# Side-chain replacements in a nanobody designed against a polymerase beta domain

The target is a DNA polymerase beta domain protein region from Geminocystaceae. The site is a largely hydrophobic helical surface, bordered by a strand and a loop. All effects described here are computed, as are the structures: each verdict rests on a predicted interface and not on an experiment.

Target sequence: MSLINIDKIPQDKLEKICQKWLVKELALFGSILTNKFNENSDIDVLVTFDDSAMWSLFDIVRLKNELKNLFKQEVDLVEKSALSNPFIRYEIINNPQIIYESN

Starting nanobody (VHH) sequence: EVQVVESGGGLVQPGGSLRLSCAASGFTLSDSYVDVGWYRQAPGNQHERVAIISSSGATPYPDSVKGRFTISRDNAKNTGYLQMNSLKSEDTAVYYCATAFLDSYGKLLLYWGQGTQVTVSS

The predicted pose of the binder on its target:
Amino acid sequence: MSLINIDKIPQDKLEKICQKWLVKELALFGSILTNKFNENSDIDVLVTFDDSAMWSLFDIVRLKNELKNLFKQEVDLVEKSALSNPFIRYEIINNPQIIYESN
Amino acid sequence: EVQVVESGGGLVQPGGSLRLSCAASGFTLSDSYVDVGWYRQAPGNQHERVAIISSSGATPYPDSVKGRFTISRDNAKNTGYLQMNSLKSEDTAVYYCATAFLDSYGKLLLYWGQGTQVTVSS
């Protein structure tokens, strides 16, 4: 049984993906930050794009698939600007682990 | 249950036209944060984006179809469309309708149809 190791994420590949997609901030949240995470869990990823990004939702699906290939596990991608549920928004905002941030 | 179902494919001669339909059920196209897209796949190739339409309008088309294909949607019929004119043999592929939308939690959801065959041959 293999689990994703956050410390083993290839940073050079992550940076290239994030630069390609104009990502301002990429963070992990949810079960991956707890002892409940396992090989069958989806990885919850919070993305914030640069204000200049003009991505369609289908473009964001392509980003999700690139992250899935990098993490080798299913990814649930959440766009920060689209959060509408105040309880989920509060949880995500207060507890994420940032893994990429643009300058 | 969310579904999208394509129709309108078939055999057509070069220079001809087809209109593909994408009937949506289990959600409403007019909702905020709903994009409708058309993709195609020829044998041995990756999926190629053909057209995407959001609430703010169609995105720029790829050069391979620009000027010949037009995406639209009719919110009253809950249906997306792809009008294909001046068809060429290289347009032969299975065409897929897809929808992408954000749920109330901000999670991205994607649904694909099963595809409709378009064959351009004399």
């Amino acid at each position: 049984m293999s689990l994703i190791n956050i410390d083993k994420i290839p940073q050079d590949k992550l940076e290239k993906i994030c630069q390609k997609w104009l990502v301002k901030e990429l963070a992990l949240f949810g079960s991956i930050l707890t002892n409940k995470f396992n090989e069958n869990s989806d990885i919850d990823v919070l993305v914030t794009f640069d204000d200049s990004a003009m991505w369609s939702l289908f473009d964001i699906v392509r980003l999700k698939n690139e992250l899935k290939n990098l993490f080798k596990q299913e990814v649930d991608l959440v766009e920060k600007s689209a959060l509408s549920n105040p309880f989920i928004r509060y949880e995500i905002i207060n507890n994420p682990q940032i893994i990429y941030e643009s300058n | 249950e969310v579904q999208v179902v394509e129709s309108g494919g078939g055999l057509v001669q070069p220079g001809g036209s087809l209109r593909l339909s994408c009937a949506a059920s289990g959600f409403t196209l007019s909702d905020s944060y709903v994009d409708v897209g058309w993709y195609r796949q020829a044998p041995g190739n990756q999926h190629e984006r053909v057209a995407i339409i959001s609430s703010s309008g169609a995105t720029p088309y790829p050069d391979s179809v620009k000027g010949r294909f037009t995406i639209s949607r009719d919110n009253a019929k809950n249906t997306g469309y792809l009008q294909m004119n001046s068809l060429k043999s290289e347009d032969t592929a299975v065409y897929y309708c897809a929808t992408a939308f954000l749920d109330s939690y901000g999670k991205l959801l994607l649904y694909w149809g099963q595809g409709t065959q378009v064959t351009v041959s004399s």

Numbering is sequential along each chain and follows no antibody scheme. Each step alters the running best and is compared with it.

## Around target Leu57 and Phe58

Step 1, A100N in CDR3, is predicted to be harmful. Binder Ala100 rests against target Leu57 and Phe58, and the asparagine variant cannot be placed reliably on the target. A larger, polar amide probably fits poorly where a methyl group meets two hydrophobic side chains.

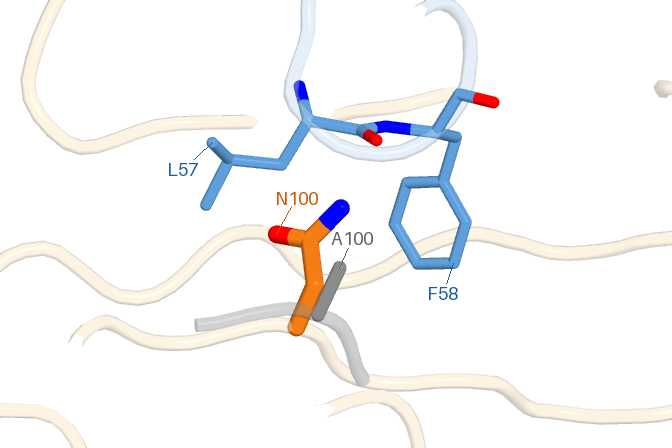
A100N laid onto the earlier pose, with the old side chain in gray, the new one in orange and target Leu57 and Phe58 in blue. Throughout, dashed lines are the polar contacts of just the one model drawn; the text follows the consensus of the predictions, so the two can differ.

In step 2, the CDR3 pair L102F/L108F is predicted to destabilize the complex. Binder Leu102 contacts target Leu57 and Ala82, while binder Leu108 lies against target Leu57, Ile60 and Val61 and hydrogen-bonds, backbone to backbone, with target Leu77. The variant's position is uncertain. Both replacements remain hydrophobic, which suggests a problem of size or shape, though neither can be blamed alone.

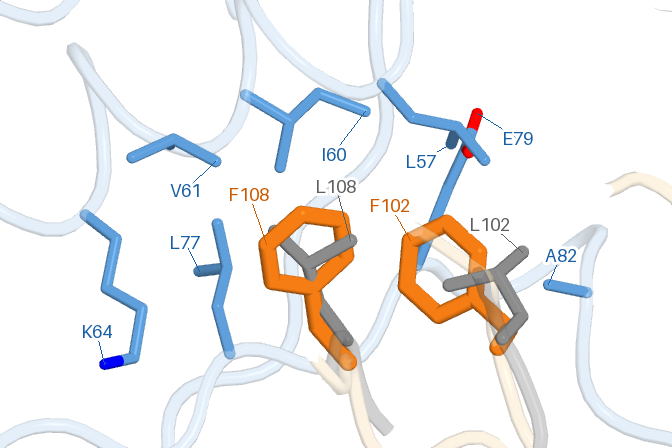
L102F/L108F with target Leu57, Ile60, Val61, Lys64, Leu77, Glu79 and Ala82.

D35S, in CDR1, is predicted to be harmful in step 3. Binder Asp35 touches target Leu57 and Phe58 and forms a hydrogen bond to the Leu57 backbone. Serine is shorter and uncharged and may fill this space less well, but there is no dependable model of its contacts.

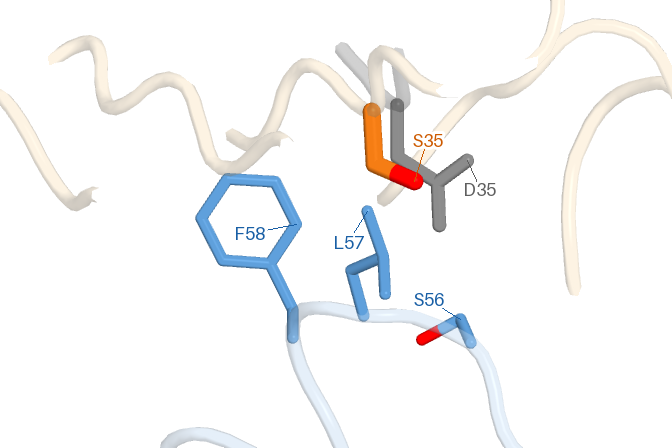
D35S with target Ser56, Leu57 and Phe58.

Step 4 introduces G37R in CDR1 and is predicted to destabilize the complex severely. Binder Gly37 only grazes target Phe58, and with arginine no convincing arrangement emerges. The glycine plausibly leaves room for the target's ring, room that a long, charged side chain would take away.

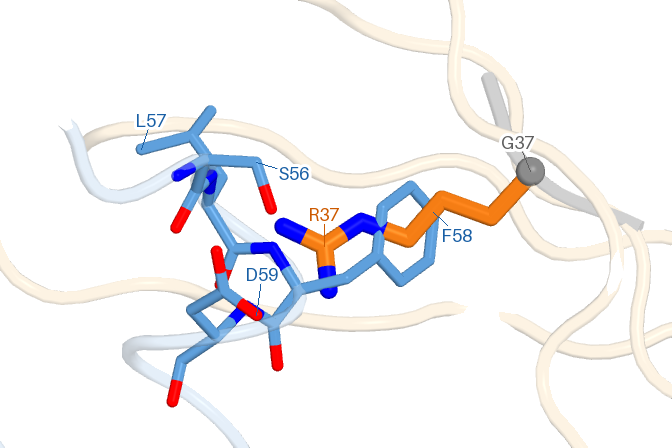
G37R laid onto the earlier pose, with target Ser56, Leu57, Phe58 and Asp59.

The CDR3 replacement T99P, step 5, is predicted to be harmful. Binder Thr99 has only marginal contact with target Phe58, yet the variant has no well-defined placement. Proline restricts the backbone and removes an amide hydrogen, so it may disturb the flanking binder residues Ala98 and Ala100, which both meet that ring.

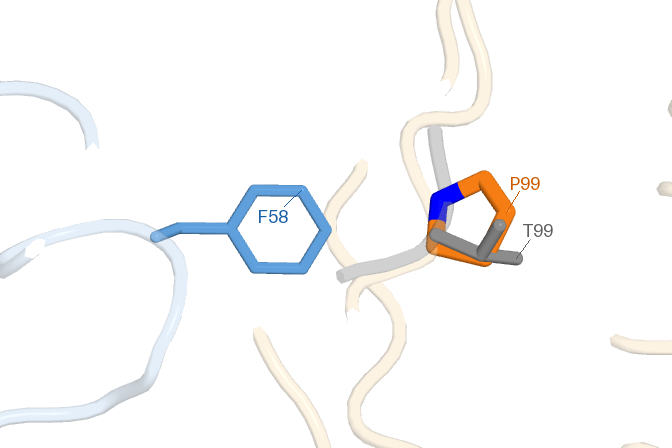
T99P laid onto the earlier pose, with target Phe58.

Step 6 combines F101I/L110I in CDR3, and the pair is predicted to destabilize the complex. Binder Phe101 just brushes target Leu57, whereas binder Leu110 sits against target Phe58 and Val61. The new contacts cannot be read with confidence, and this step alone does not separate the two replacements.

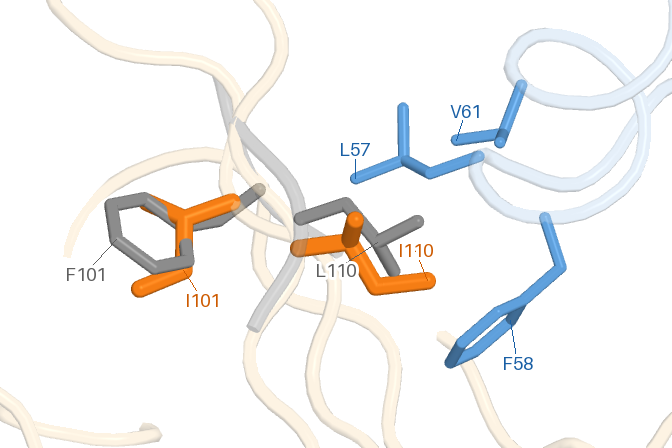
F101I/L110I with target Leu57, Phe58 and Val61.

Taken alone in step 7, L110I is predicted to be harmful. It too leaves the binder's position unresolved, so F101I is not needed for a loss. Isoleucine matches leucine in size but branches closer to the backbone, a shape that may sit badly beside target Phe58 and Val61. The starting design is still the running best.

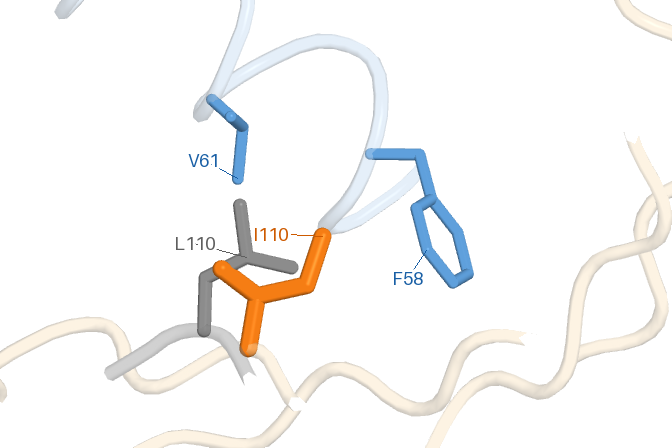
L110I with target Phe58 and Val61.

## The flanks at target Ser56, Ala82 and Asp76

Step 8, S54Q/L102N, is predicted to be helpful. In CDR2, binder Ser54 has no consistent partner, while the longer Gln54 reaches target Ser56. In CDR3, Asn102 keeps only a trace of the leucine's contact with target Leu57 and Ala82, and binder Ser104 loses its backbone hydrogen bonds to target Ser84 and Asn85. The glutamine contact may outweigh these losses, but neither replacement is tested alone. Both enter the running best.

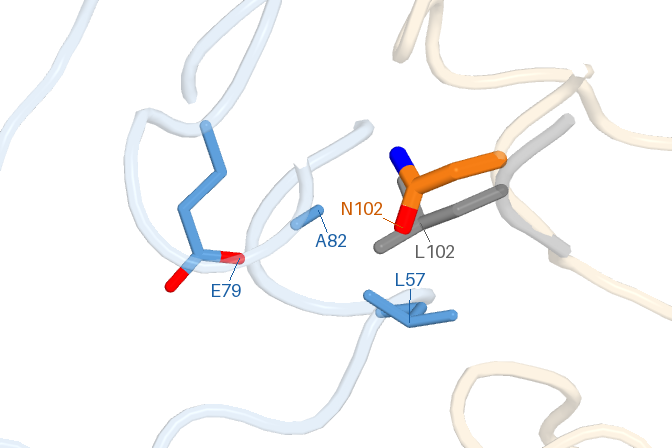
L102N with target Leu57, Glu79 and Ala82.

In step 9, Y33N/D35W in CDR1 is predicted to be very harmful. Binder Tyr33 lies against target Ala82, and binder Asp35 retains its contacts with target Leu57 and Phe58. No reliable complex is obtained for the variant. Tryptophan may crowd the aspartate's space, although a contribution from Y33N cannot be excluded.

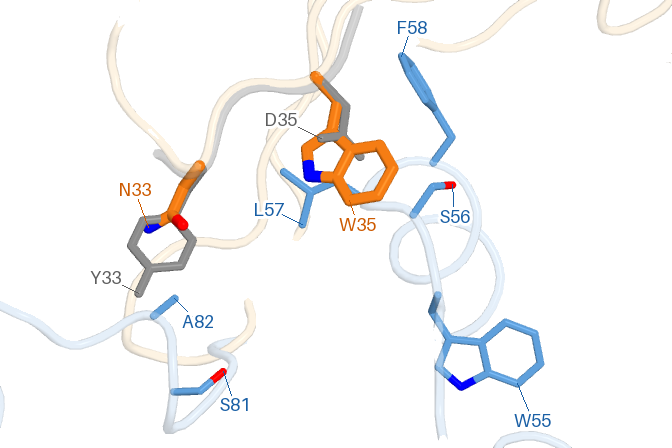
Y33N/D35W laid onto the earlier pose, with target Trp55, Ser56, Leu57, Phe58, Ser81 and Ala82.

V34K, the CDR1 replacement of step 10, is predicted to destabilize the complex. Neither valine nor lysine makes lasting contact with the target, and binder framework residue Arg49 even gains a hydrogen bond to target Ser56. The contacts do not explain the loss.

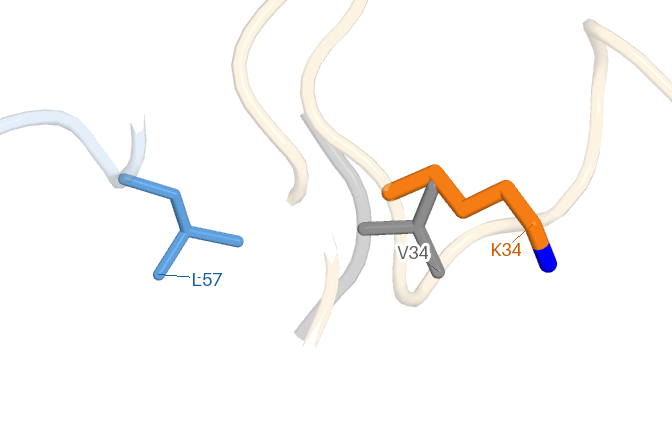
V34K with target Leu57.

Step 11, Y33G/N102Y, is predicted to be harmless, with no clear gain. Binder Gly33 gives up the tyrosine's contact with target Ala82 and only skims target Leu57, while the new binder Tyr102 lies against target Leu57, Glu79 and Ala82. One ring may compensate for the other, or both positions may simply be tolerant. The pair is not carried forward.

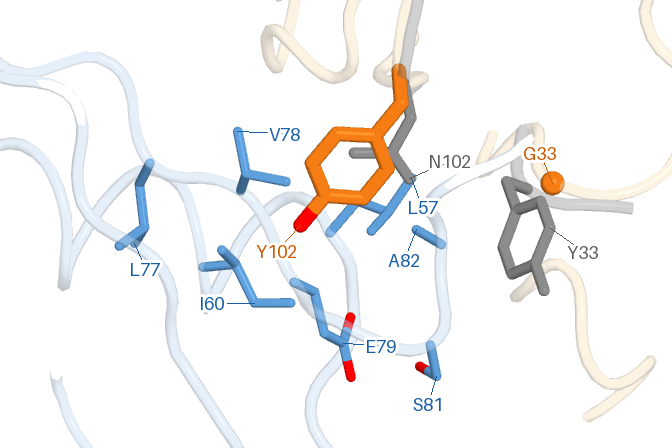
Y33G/N102Y with target Leu57, Ile60, Leu77, Val78, Glu79, Ser81 and Ala82.

In CDR2, I52W is predicted to be harmful in step 12. Binder Ile52 fits against target Ser56 and Phe58, and the tryptophan variant has no trustworthy placement. The indole is probably too bulky for a space that suits a compact aliphatic group.

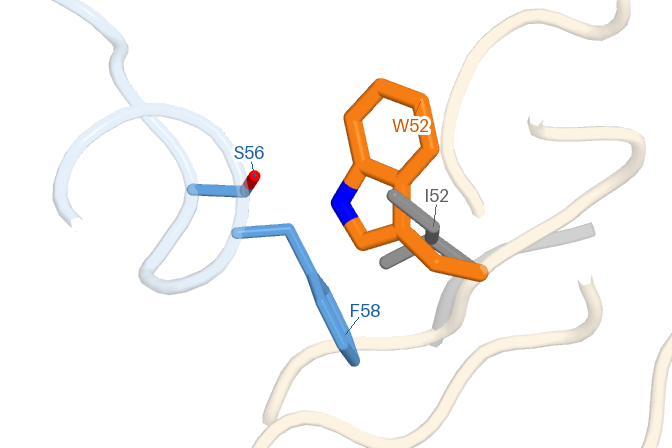
I52W with target Ser56 and Phe58.

Step 13 makes Q54Y/K107R, which is predicted to destabilize the complex greatly. Binder Gln54 touches target Ser56, and binder Lys107 in CDR3 lies against target Asp76 and forms a salt bridge with it. The variant's contacts are uncertain. Arginine preserves the charge, so the cause may be its different geometry, the bulk of the tyrosine, or both.

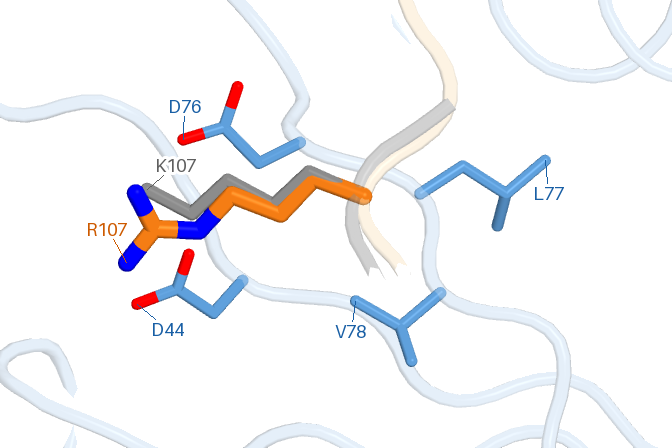
K107R with target Asp44, Asp76, Leu77 and Val78.

The pair in step 14, Y33I/I52F, is predicted to be strongly harmful. It alters the binder side chains facing target Ala82 and target Ser56 and Phe58, respectively, and yields no settled binding mode. Together with step 12, this suggests that aromatic rings fit poorly at binder position 52, though Y33I may add to the loss.

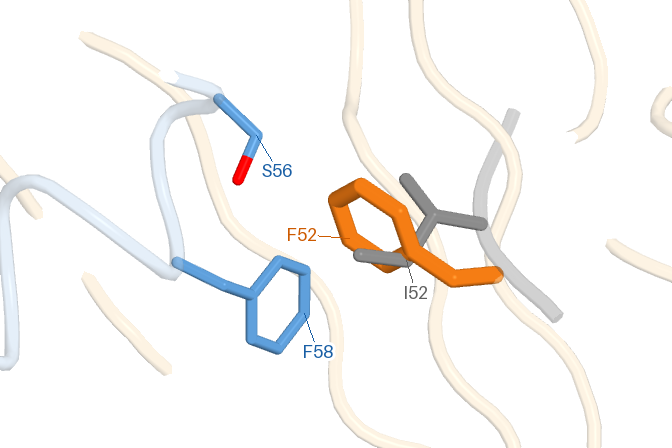
I52F with target Ser56 and Phe58.

## Target Val61 and the outer binder loops

Step 15, L110D in CDR3, is predicted to stabilize the complex greatly. Binder Leu110 contacts target Phe58 and Val61. Asp110 gives up the first contact, keeps the second and forms a salt bridge with target Lys64, which also gains a hydrogen bond to the backbone of binder Leu108. This position appears to lie where the hydrophobic patch meets a positive charge, so a carboxylate can offer a pairing that neither leucine nor isoleucine can. L110D joins the running best.

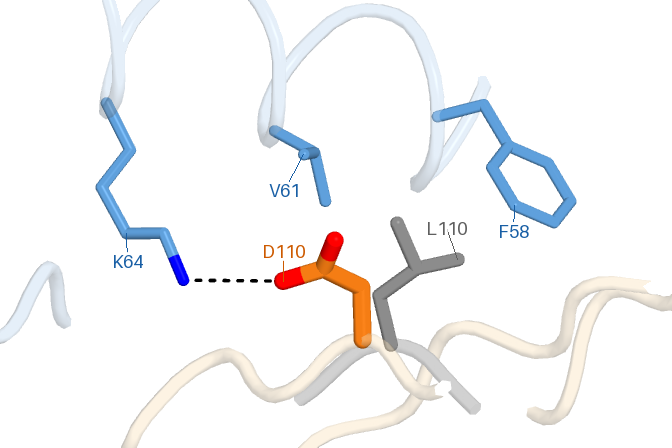
L110D with target Phe58, Val61 and Lys64.

In step 16, the CDR1 pair D31F/Y33R is predicted to be helpful. Binder position 31 has no persistent target contact before or after. Binder Tyr33 by now only grazes target Leu57, and Arg33 has no regular partner. Binder Asp35 also loses its hydrogen bond to target Leu57, and binder Gln54 its contact with target Ser56. The contacts leave the gain unexplained, and both replacements are carried forward.

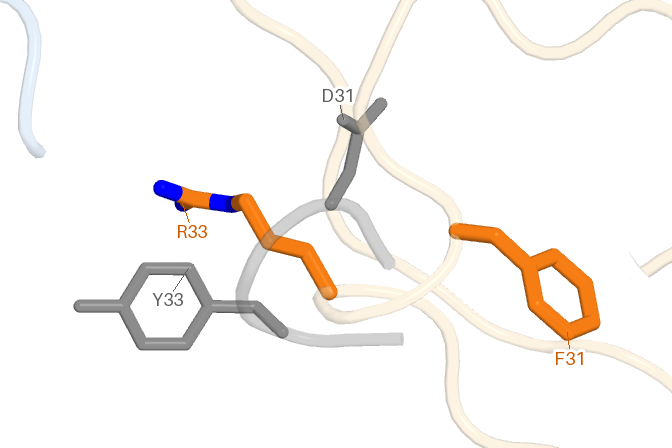
D31F/Y33R, with the old binder laid onto the new pose and no target residue near enough to draw.

F101K/S104R, in CDR3, is predicted to be very harmful in step 17. Binder Lys101, like the phenylalanine, scarcely meets target Leu57. Binder Ser104 lightly touches target Asn85 and Ile88, and Arg104 brushes only Ile88. Binder Gln54 regains target Ser56, but the backbone of binder Leu108 loses its hydrogen bond to target Lys64. The added positive charges may unsettle the loop, though their separate effects are unknown.

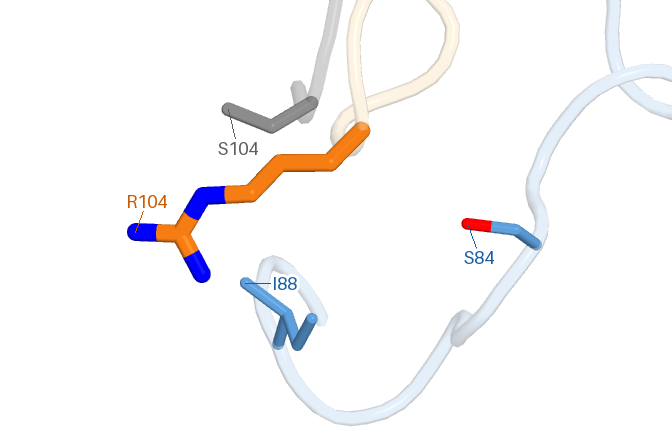
S104R with target Ser84 and Ile88.

## The interface as a whole

The best design overall is that of step 16. It carries D31F/Y33R/S54Q/L102N/L110D and is predicted to form a far more stable complex than the starting design.

Final sequence: EVQVVESGGGLVQPGGSLRLSCAASGFTLSFSRVDVGWYRQAPGNQHERVAIIQSSGATPYPDSVKGRFTISRDNAKNTGYLQMNSLKSEDTAVYYCATAFNDSYGKLLDYWGQGTQVTVSS

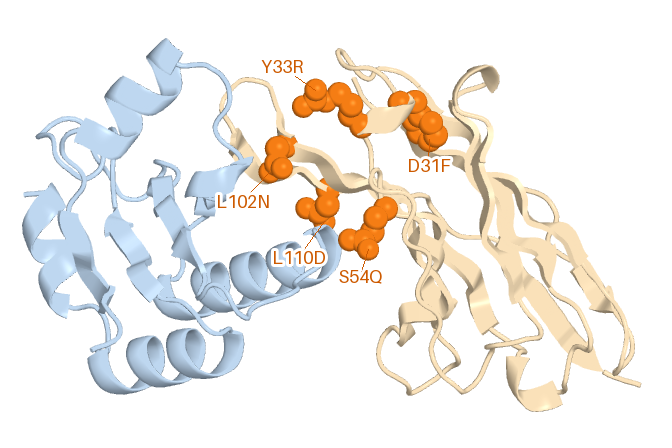
The final complex, with the target in pale blue, the binder in pale orange and the side chains that differ from the start as orange spheres.

The predictions favor compact binder residues around target Leu57 and Phe58: Asp35, Gly37, Ile52, Ala98 and Ala100. The aspartate's hydrogen bond appears dispensable, since the best design lacks it. Binder Leu108 covers target Leu57, Ile60 and Val61 while its backbone bonds to target Leu77 and Lys64, and binder Tyr105 rests on target Ile88.

Around this core, the predictions favor complementary charges. Binder Lys107 pairs with target Asp76, binder Arg49 with target Asp59, and binder Asp110, the one gain traced to a single replacement, with target Lys64. Binder positions 33 and 102 appear more permissive. The predictions argue against larger side chains at binder positions 37, 52 and 100, serine at 35, proline at 99, lysine at 34 and isoleucine at 110. On the evidence of paired replacements only, they also discourage aromatic rings at 35, 54 and 108, arginine at 107, and positive charges at 101 and 104.